The target is a peptidoglycan-binding protein from Thermomonosporaceae.

Target sequence: MRLEQRFAETALRAGGIRWRSTGGCSDRTVRTCTSFEGVRWGTIKGVIDFAESSGCEITITGGTERGHAPGTYSHANGYKLDIAPGRCVDAAIKRYPSAGTRGDGARLYRSPDGTVFAREKDHWDITFR

Starting antibody Fv, numbered sequentially along each chain: VH: QVQLQESGPGLVKPSETLSLTCTVSGFSVSRRLWHWVRQAPGKGLEWLGVISFSGRTDYNTPFTSRLTISVDTSKNQFSLKLSSVTAADTAVYYCARRENLTLGHWGQGTLVTVSS VL: EIVLTQSPDFQSVTPKEKVTITCRASQSVFILMHWYQQKPDQSPKLLIKHLSSLESGIPSRFSGSGSGTDFTLTINSLEAEDAATYYCQQSVGWLATFGQGTKLEIK

Computed backbone of the complex, before any changes:
Amino acid sequence: MRLEQRFAETALRAGGIRWRSTGGCSDRTVRTCTSFEGVRWGTIKGVIDFAESSGCEITITGGTERGHAPGTYSHANGYKLDIAPGRCVDAAIKRYPSAGTRGDGARLYRSPDGTVFAREKDHWDITFR
Amino acid sequence: QVQLQESGPGLVKPSETLSLTCTVSGFSVSRRLWHWVRQAPGKGLEWLGVISFSGRTDYNTPFTSRLTISVDTSKNQFSLKLSSVTAADTAVYYCARRENLTLGHWGQGTLVTVSS
Amino acid sequence: EIVLTQSPDFQSVTPKEKVTITCRASQSVFILMHWYQQKPDQSPKLLIKHLSSLESGIPSRFSGSGSGTDFTLTINSLEAEDAATYYCQQSVGWLATFGQGTKLEIK
Repeated sequence: MRLEQRFAETALRAGGIRWRSTGGCSDRTVRTCTSFEGVRWGTIKGVIDFAESSGCEITITGGTERGHAPGTYSHANGYKLDIAPGRCVDAAIKRYPSAGTRGDGARLYRSPDGTVFAREKDHWDITFR
Repeated sequence: QVQLQESGPGLVKPSETLSLTCTVSGFSVSRRLWHWVRQAPGKGLEWLGVISFSGRTDYNTPFTSRLTISVDTSKNQFSLKLSSVTAADTAVYYCARRENLTLGHWGQGTLVTVSS
Repeated sequence: EIVLTQSPDFQSVTPKEKVTITCRASQSVFILMHWYQQKPDQSPKLLIKHLSSLESGIPSRFSGSGSGTDFTLTINSLEAEDAATYYCQQSVGWLATFGQGTKLEIK
């Protein structure tokens, strides 16, 4: 199931999740926006579950907007969200088993349900499968 | 393995404060959202309110002036206080954990009767 | 404020028959509609979440459908153990608003 922006936002608000963009916008065609247009319901459900189970305040900083790497399980295909790092989020993710290091040097962690968290310079890149 | 158990007095006099506690085991009350729901005898489920791990609350509109929900992380409990009760507040009171936008775990419920 | 109205309030049903219960929302709730079963003297039990997803351990004879404001719970081949009261519940925001309930009894 693929979501329109408004419905993804409705679910995220219900989950107490915030989002921010550098450009203050949600246009999928603009890389400084944070867009949820075309995002999978499974991806939104996954980040809500992470927020609720970790007890952390979550801020999404990247969704389906342009400017991300291509691939089957990509941002553009609605499988990935970027979230802001922080003391709570970092500690919660690091309790999961290490899943090694990605080819670009990002450390990986995997939850029991198969969600992968990659630590990048400014954020966590999360893949929901 | 998550279990919720309501506790408190089963009888409360009119005009007094109804006070209940939900004890949580197998999961930390400092995560997820925690709800109170009640059910008057022979009636439907009535949502009362919610508290988050951060202490933020939201109450059903009819109860905003009388209801307080609180959390005690040191005891792994959350609580309900309903002031100025009347016979209309006689009900089974349930605590519940919110799980991905649904109420997936419930206590067994405790009957509170409001009577002189 | 979102109001949920269920229909019917009560239904006397025959085993093996198909049963439908409806829930109408006063505003769109997207797919944030859920269904609970409550047997006498028991706590409510989550059946269906997020419109149509069965909770773990729930028999496949239960299904949920609908969209926006009009939602249906279906029991495709009723069993005697399905005699209970059923509630719809929406989760837009932090609220957990419930419908008034639908009681099913066996003929």

All structures and binding effects described here are computed, and none has been tested experimentally.

## Trial 1: Heavy-chain Asn100 and Leu101

Heavy-chain Asn100 is mutated to Tyr and Leu101 to Asn. In the starting design, the first baseline, Asn100 lies against target Lys45 and hydrogen-bonds to its backbone, while Leu101 touches target Ala14 and Ile48. The variant's predicted affinity is far lower than the baseline's. It cannot be placed reliably on the target, so contacts cannot explain the loss.

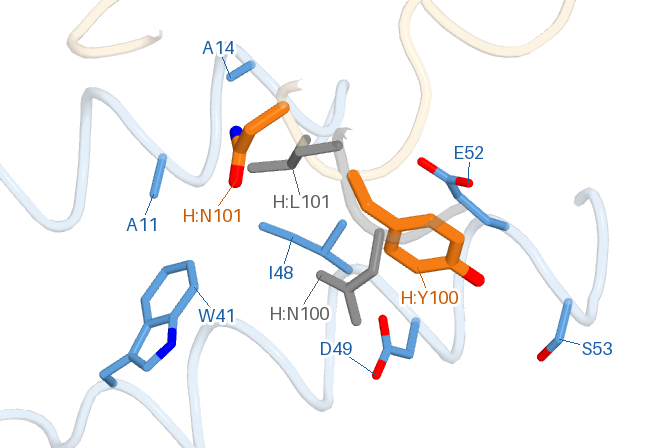
Heavy-chain Asn100 to Tyr and Leu101 to Asn, with old side chains in gray, new ones in orange, and target residues including Ala14, Ile48 and Glu52 in blue. Only one of the repeated predictions is pictured each time, with dashes for its possible hydrogen bonds; the text goes by what most predictions agree on, which may be fewer bonds.

## Trial 2: Heavy-chain Arg31

Heavy-chain Arg31, which touches target Ser53 and lies near the like-charged target Arg95, becomes Thr. Introducing this mutation keeps predicted affinity about the same. Thr retains the Ser53 contact and removes the charge, suggesting that any repulsion costs little. The baseline keeps Arg.

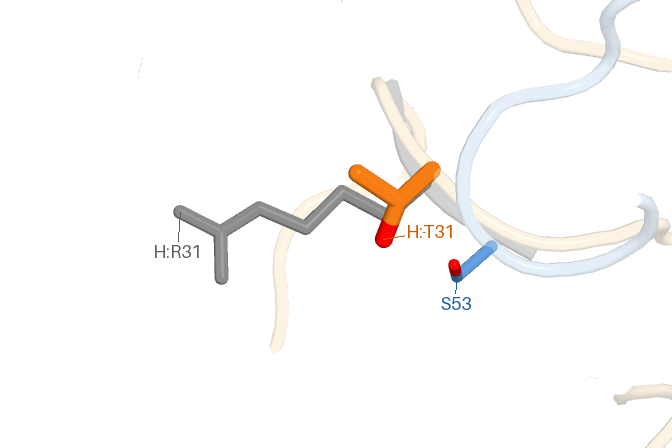
Heavy-chain Arg31 to Thr beside target Ser53, with the old binder laid onto the new pose.

## Trial 3: Heavy-chain Asn100

Heavy-chain Asn100, the CDR-H3 residue against target Lys45, becomes Val. This mutation is predicted to leave the antibody far better able to bind. Val gives up the hydrogen bond to Lys45 but packs against target Lys45, Ile48 and Asp49, and its backbone still bonds to target Glu52. A compact, branched, nonpolar side chain probably fits this helical surface better than an amide. The variant becomes the baseline.

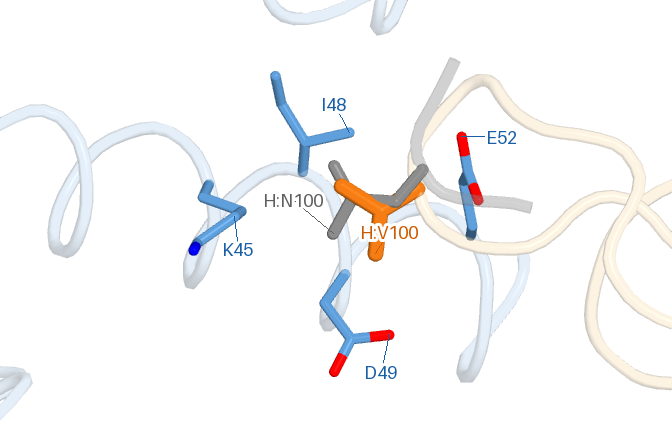
Heavy-chain Asn100 to Val among target Lys45, Ile48, Asp49 and Glu52.

## Trial 4: Heavy-chain Arg32 and Arg98

Heavy-chain Arg32 becomes Gly and Arg98 becomes Ser. Both arginines form salt bridges with target Glu52; Arg32 also pairs with target Asp49, and Arg98 hydrogen-bonds to the backbone of target Ala14. Compared with the baseline, modeled affinity is far lower. Gly32 keeps only a backbone hydrogen bond to Glu52, which Ser98 scarcely reaches. Leaving the acidic patch without its partners is the likely cause.

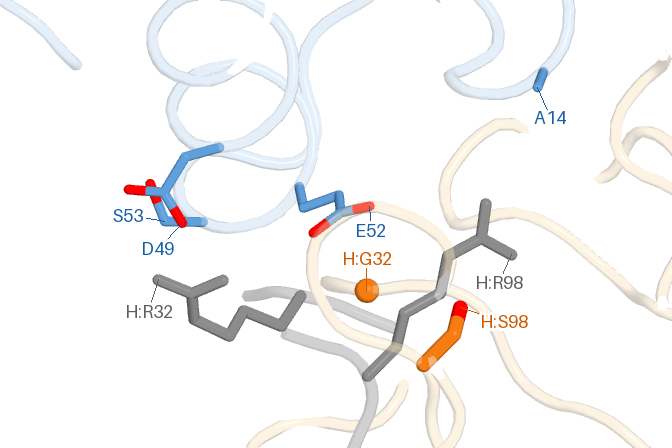
Heavy-chain Arg32 to Gly and Arg98 to Ser near target Ala14, Asp49 and Glu52.

## Trial 5: Heavy-chain Arg98

Heavy-chain Arg98, which links target Ala14 and Glu52, becomes Lys. Introducing Lys leaves computed affinity essentially unchanged. The salt bridge to Glu52 survives while the Ala14 hydrogen bond disappears, so that bond appears dispensable. Arg98 is retained.

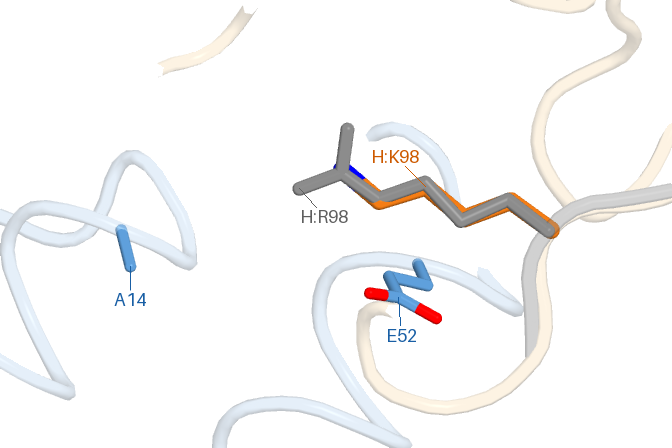
Heavy-chain Arg98 to Lys with target Ala14 and Glu52.

## Trial 6: Heavy-chain Leu101 and light-chain Phe30

Heavy-chain Leu101, against target Ala14 and Ile48, becomes Tyr, and light-chain Phe30, against target Leu3 and Phe7, becomes Trp. The antibody is expected to be about as able to bind as before. Both larger side chains add contacts with target Ala11 and Trp41, but target Glu52 loses its salt bridge to heavy-chain Arg98 and its hydrogen bond to the backbone at heavy-chain position 101. Gains and losses may cancel, and neither mutation is kept.

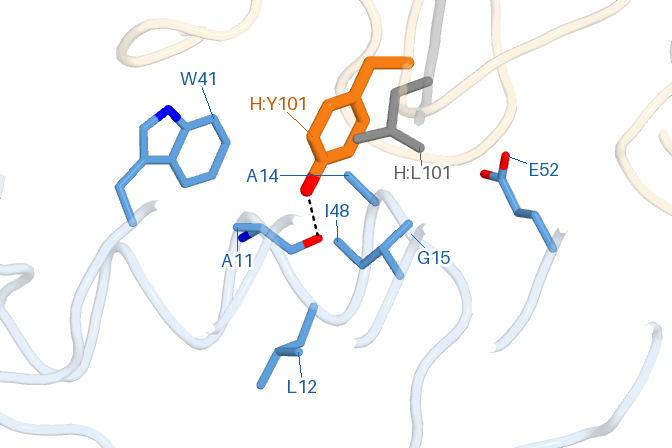
Heavy-chain Leu101 to Tyr near target Ala11, Ala14, Trp41 and Ile48.

## Trial 7: Heavy-chain Val100 and light-chain His50

Heavy-chain Val100, seated on target Lys45, Ile48 and Asp49, becomes His, and light-chain His50, beside target Trp41, becomes Val. Predicted affinity falls far below the baseline's. Val50 still touches Trp41 and His100 hydrogen-bonds to Asp49, but the antibody shifts, and heavy-chain Arg32 loses its Asp49 salt bridge. The bulkier ring may force this movement, although the mutations are not tested separately.

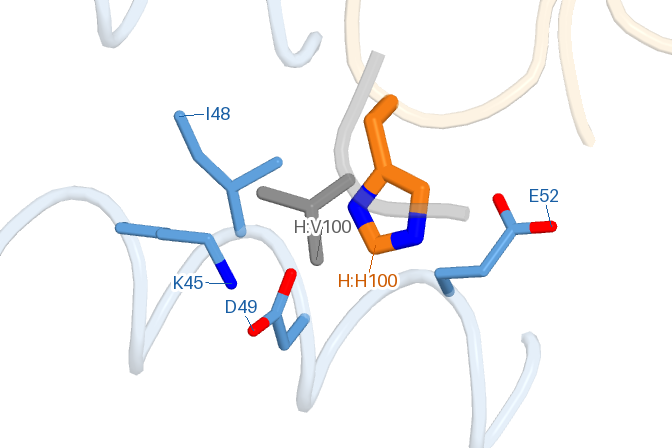
Heavy-chain Val100 to His among target Lys45, Ile48, Asp49 and Glu52.

## Trial 8: Heavy-chain Arg32 and Gly104

Heavy-chain Arg32, the partner of target Asp49 and Glu52, becomes Gly, while heavy-chain Gly104, which has no stable target contact, becomes Asp. Introducing the pair lowers predicted affinity. Both Arg32 salt bridges vanish, Asp104 gains no lasting contact, and heavy-chain Glu99 now lies near the like-charged Asp49. Poorer charge complementarity plausibly explains the decline.

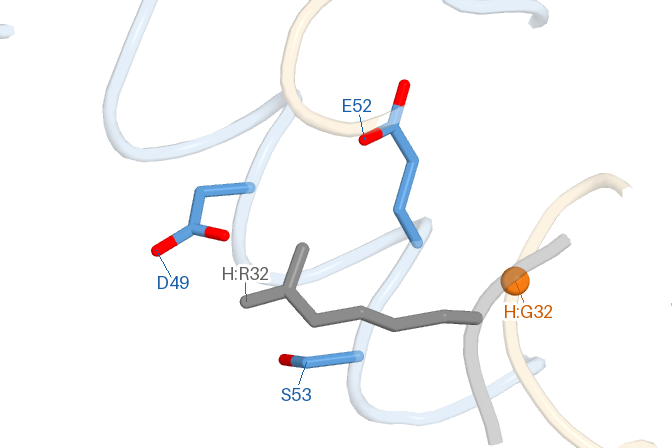
Heavy-chain Arg32 to Gly beside target Asp49, Glu52 and Ser53.

## Trial 9: Light-chain Leu32

Light-chain Leu32 in CDR-L1, which only grazes target Ala11, Ala14 and Trp41, becomes Phe. The mutation is predicted to leave the antibody less able to bind. Phe rests against target Thr10, Ala11 and Trp41, while heavy-chain Arg98 loses its bond to Ala14. That bond seems dispensable in trial 5, so the contacts do not readily explain this result.

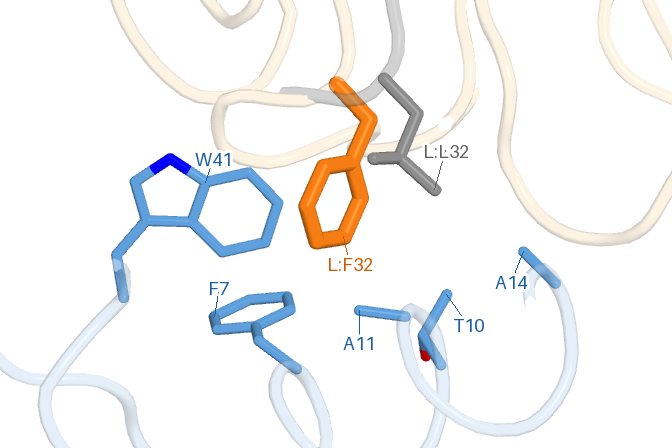
Light-chain Leu32 to Phe near target Thr10, Ala11, Ala14 and Trp41.

## Trial 10: Heavy-chain Leu101 and light-chain His50

Heavy-chain Leu101, on target Ala14 and Ile48, becomes Asn, and light-chain His50, on target Trp41, becomes Asp. The variant's computed affinity is far lower than the baseline's, and no dependable binding geometry emerges. Both variants carrying Asn101 behave this way, hinting that the position needs hydrophobic bulk, though neither isolates the mutation.

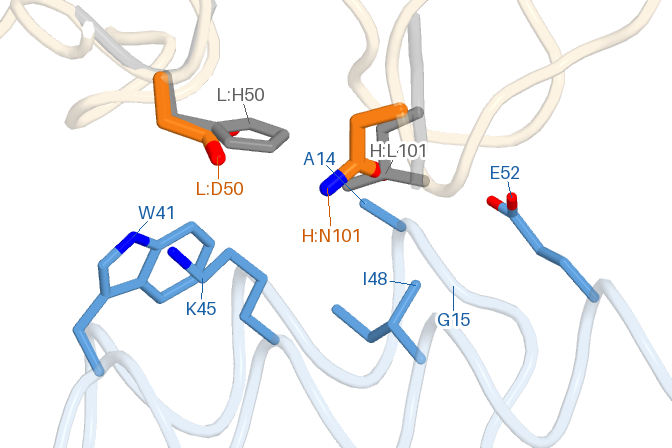
Heavy-chain Leu101 to Asn and light-chain His50 to Asp, laid onto the earlier design's pose near target Ala14, Trp41 and Ile48.

## Trial 11: Heavy-chain Arg32 and Val100

Heavy-chain Arg32 becomes His and Val100 becomes Lys; both original residues contact target Asp49 and Glu52. Introducing these mutations sharply lowers modeled affinity. His32 forms no salt bridges, Lys100 loses the packing against target Lys45 and Ile48, and heavy-chain Arg98 no longer pairs with Glu52. Either mutation could contribute.

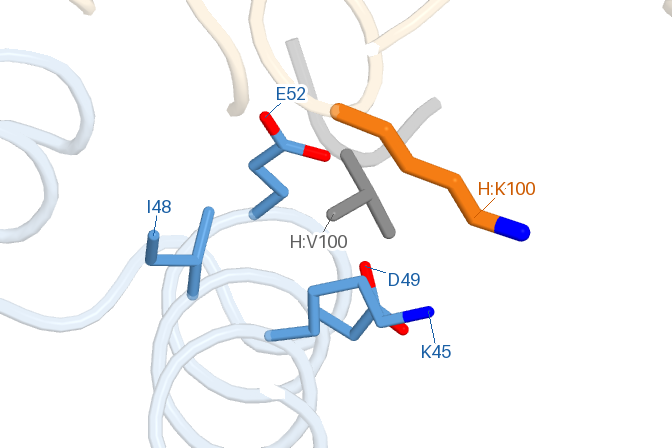
Heavy-chain Val100 to Lys with target Lys45, Ile48, Asp49 and Glu52.

## Trial 12: Heavy-chain Val100 to Ala

Heavy-chain Val100, which covers target Lys45, Ile48 and Asp49, is shortened to Ala. The antibody is expected to be far less able to bind. The backbone hydrogen bond to target Glu52 persists but the packing disappears, implying that valine's contribution comes from filling this space.

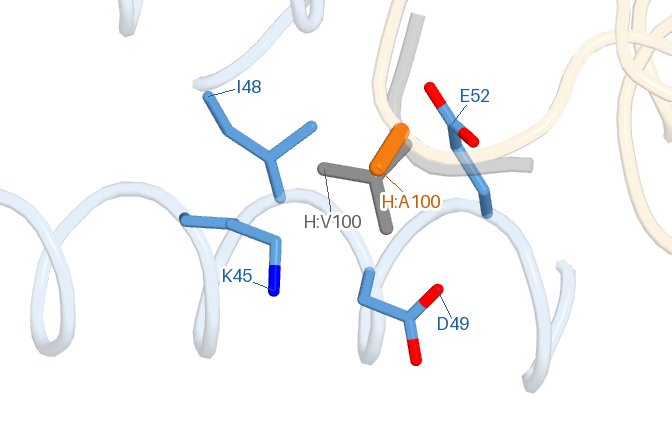
Heavy-chain Val100 to Ala among target Lys45, Ile48, Asp49 and Glu52.

## Trial 13: Heavy-chain Val100 to Lys

Heavy-chain Val100, on that same helical patch, now becomes Lys alone. Relative to the baseline, predicted affinity is far lower. Lys packs only against target Asp49, without forming a salt bridge, and heavy-chain Arg98 again loses its bridge to target Glu52. This mutation could thus account for trial 11 by itself, probably because a long, charged side chain fits poorly here.

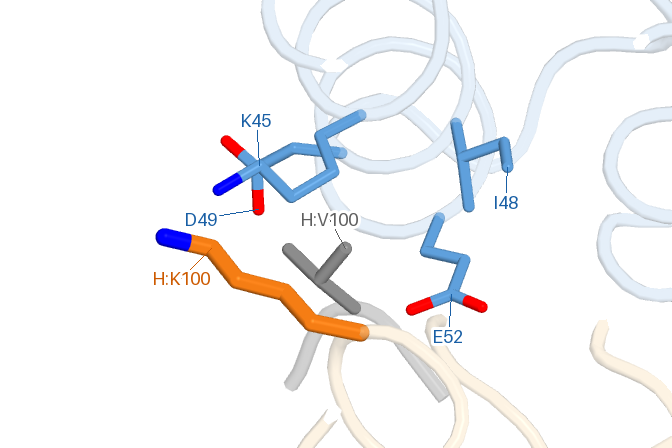
The single heavy-chain Val100 to Lys mutation near target Lys45, Ile48, Asp49 and Glu52.

## Trial 14: Heavy-chain Phe53 and light-chain Ser53

Heavy-chain Phe53 in CDR-H2, resting on target Ser54 and Gly55, becomes Arg, and light-chain Ser53 in CDR-L2, with no persistent contact, becomes Glu. Introducing both raises predicted affinity. The new Arg only brushes the target, whereas the Glu forms a salt bridge with target Lys45 and a hydrogen bond to target Trp41. These bonds offer a plausible explanation, but neither mutation is tested alone. Both enter the baseline.

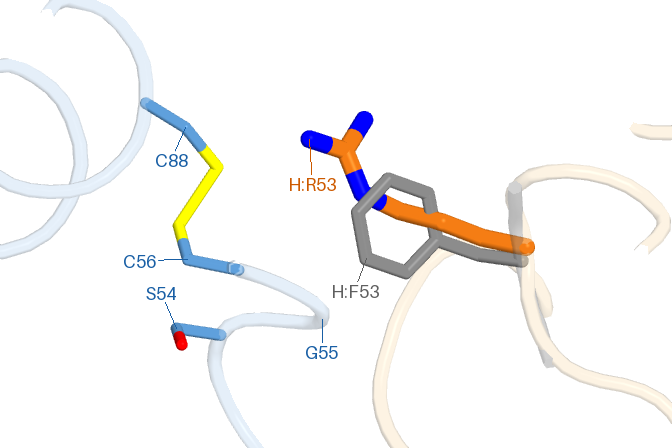
Heavy-chain Phe53 to Arg near target Ser54, Gly55 and Cys88.

## Trial 15: Heavy-chain Arg32 and light-chain Leu32

Heavy-chain Arg32, paired with target Asp49 and Glu52, becomes His, and light-chain Leu32, now against target Trp41, becomes Val. The pair is predicted to leave the antibody less able to bind. His32 touches only target Ser53, and Val32 no longer reaches Trp41. The lost salt bridges and packing presumably outweigh gains elsewhere, including a backbone hydrogen bond between light-chain Gly93 and target Ala14.

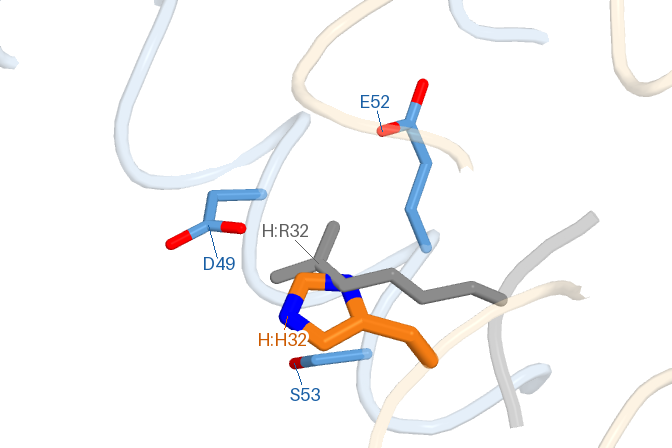
Heavy-chain Arg32 to His beside target Asp49, Glu52 and Ser53.

## The resulting design

The best design comes from trial 14 and carries heavy-chain Asn100 to Val, heavy-chain Phe53 to Arg and light-chain Ser53 to Glu. Its predicted binding is far better than that of the starting antibody.

Final sequence: VH: QVQLQESGPGLVKPSETLSLTCTVSGFSVSRRLWHWVRQAPGKGLEWLGVISRSGRTDYNTPFTSRLTISVDTSKNQFSLKLSSVTAADTAVYYCARREVLTLGHWGQGTLVTVSS VL: EIVLTQSPDFQSVTPKEKVTITCRASQSVFILMHWYQQKPDQSPKLLIKHLSELESGIPSRFSGSGSGTDFTLTINSLEAEDAATYYCQQSVGWLATFGQGTKLEIK

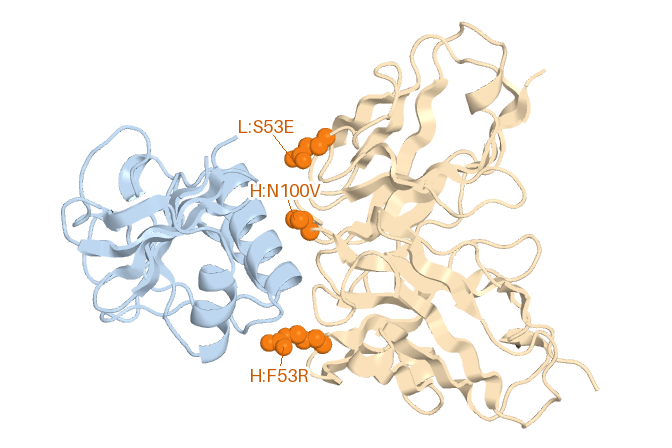
The final complex, with the target in pale blue, the antibody in pale orange and the mutated side chains as orange spheres.

The predictions favor a binder built around the target's helical surface from Lys45 to Glu52. The clearest preference is for a compact, branched, nonpolar residue at heavy-chain position 100, where Val far surpasses Asn, Ala and Lys. Evidence mostly from paired mutations also supports Arg at heavy-chain 32 and Arg or Lys at heavy-chain 98 facing the target's Asp49 and Glu52 patch, hydrophobic bulk at heavy-chain 101 over target Ala14 and Ile48, and possibly an acid at light-chain 53 beside target Lys45. Light-chain positions 30 to 32 and 50 supply aromatic and aliphatic packing around target Phe7 and Trp41.

The predictions disfavor removing the positive charges at the acidic patch, placing a small polar residue at heavy-chain 101, or enlarging light-chain Leu32 to Phe. Larger aromatic side chains can add contacts on this target without improving predicted affinity.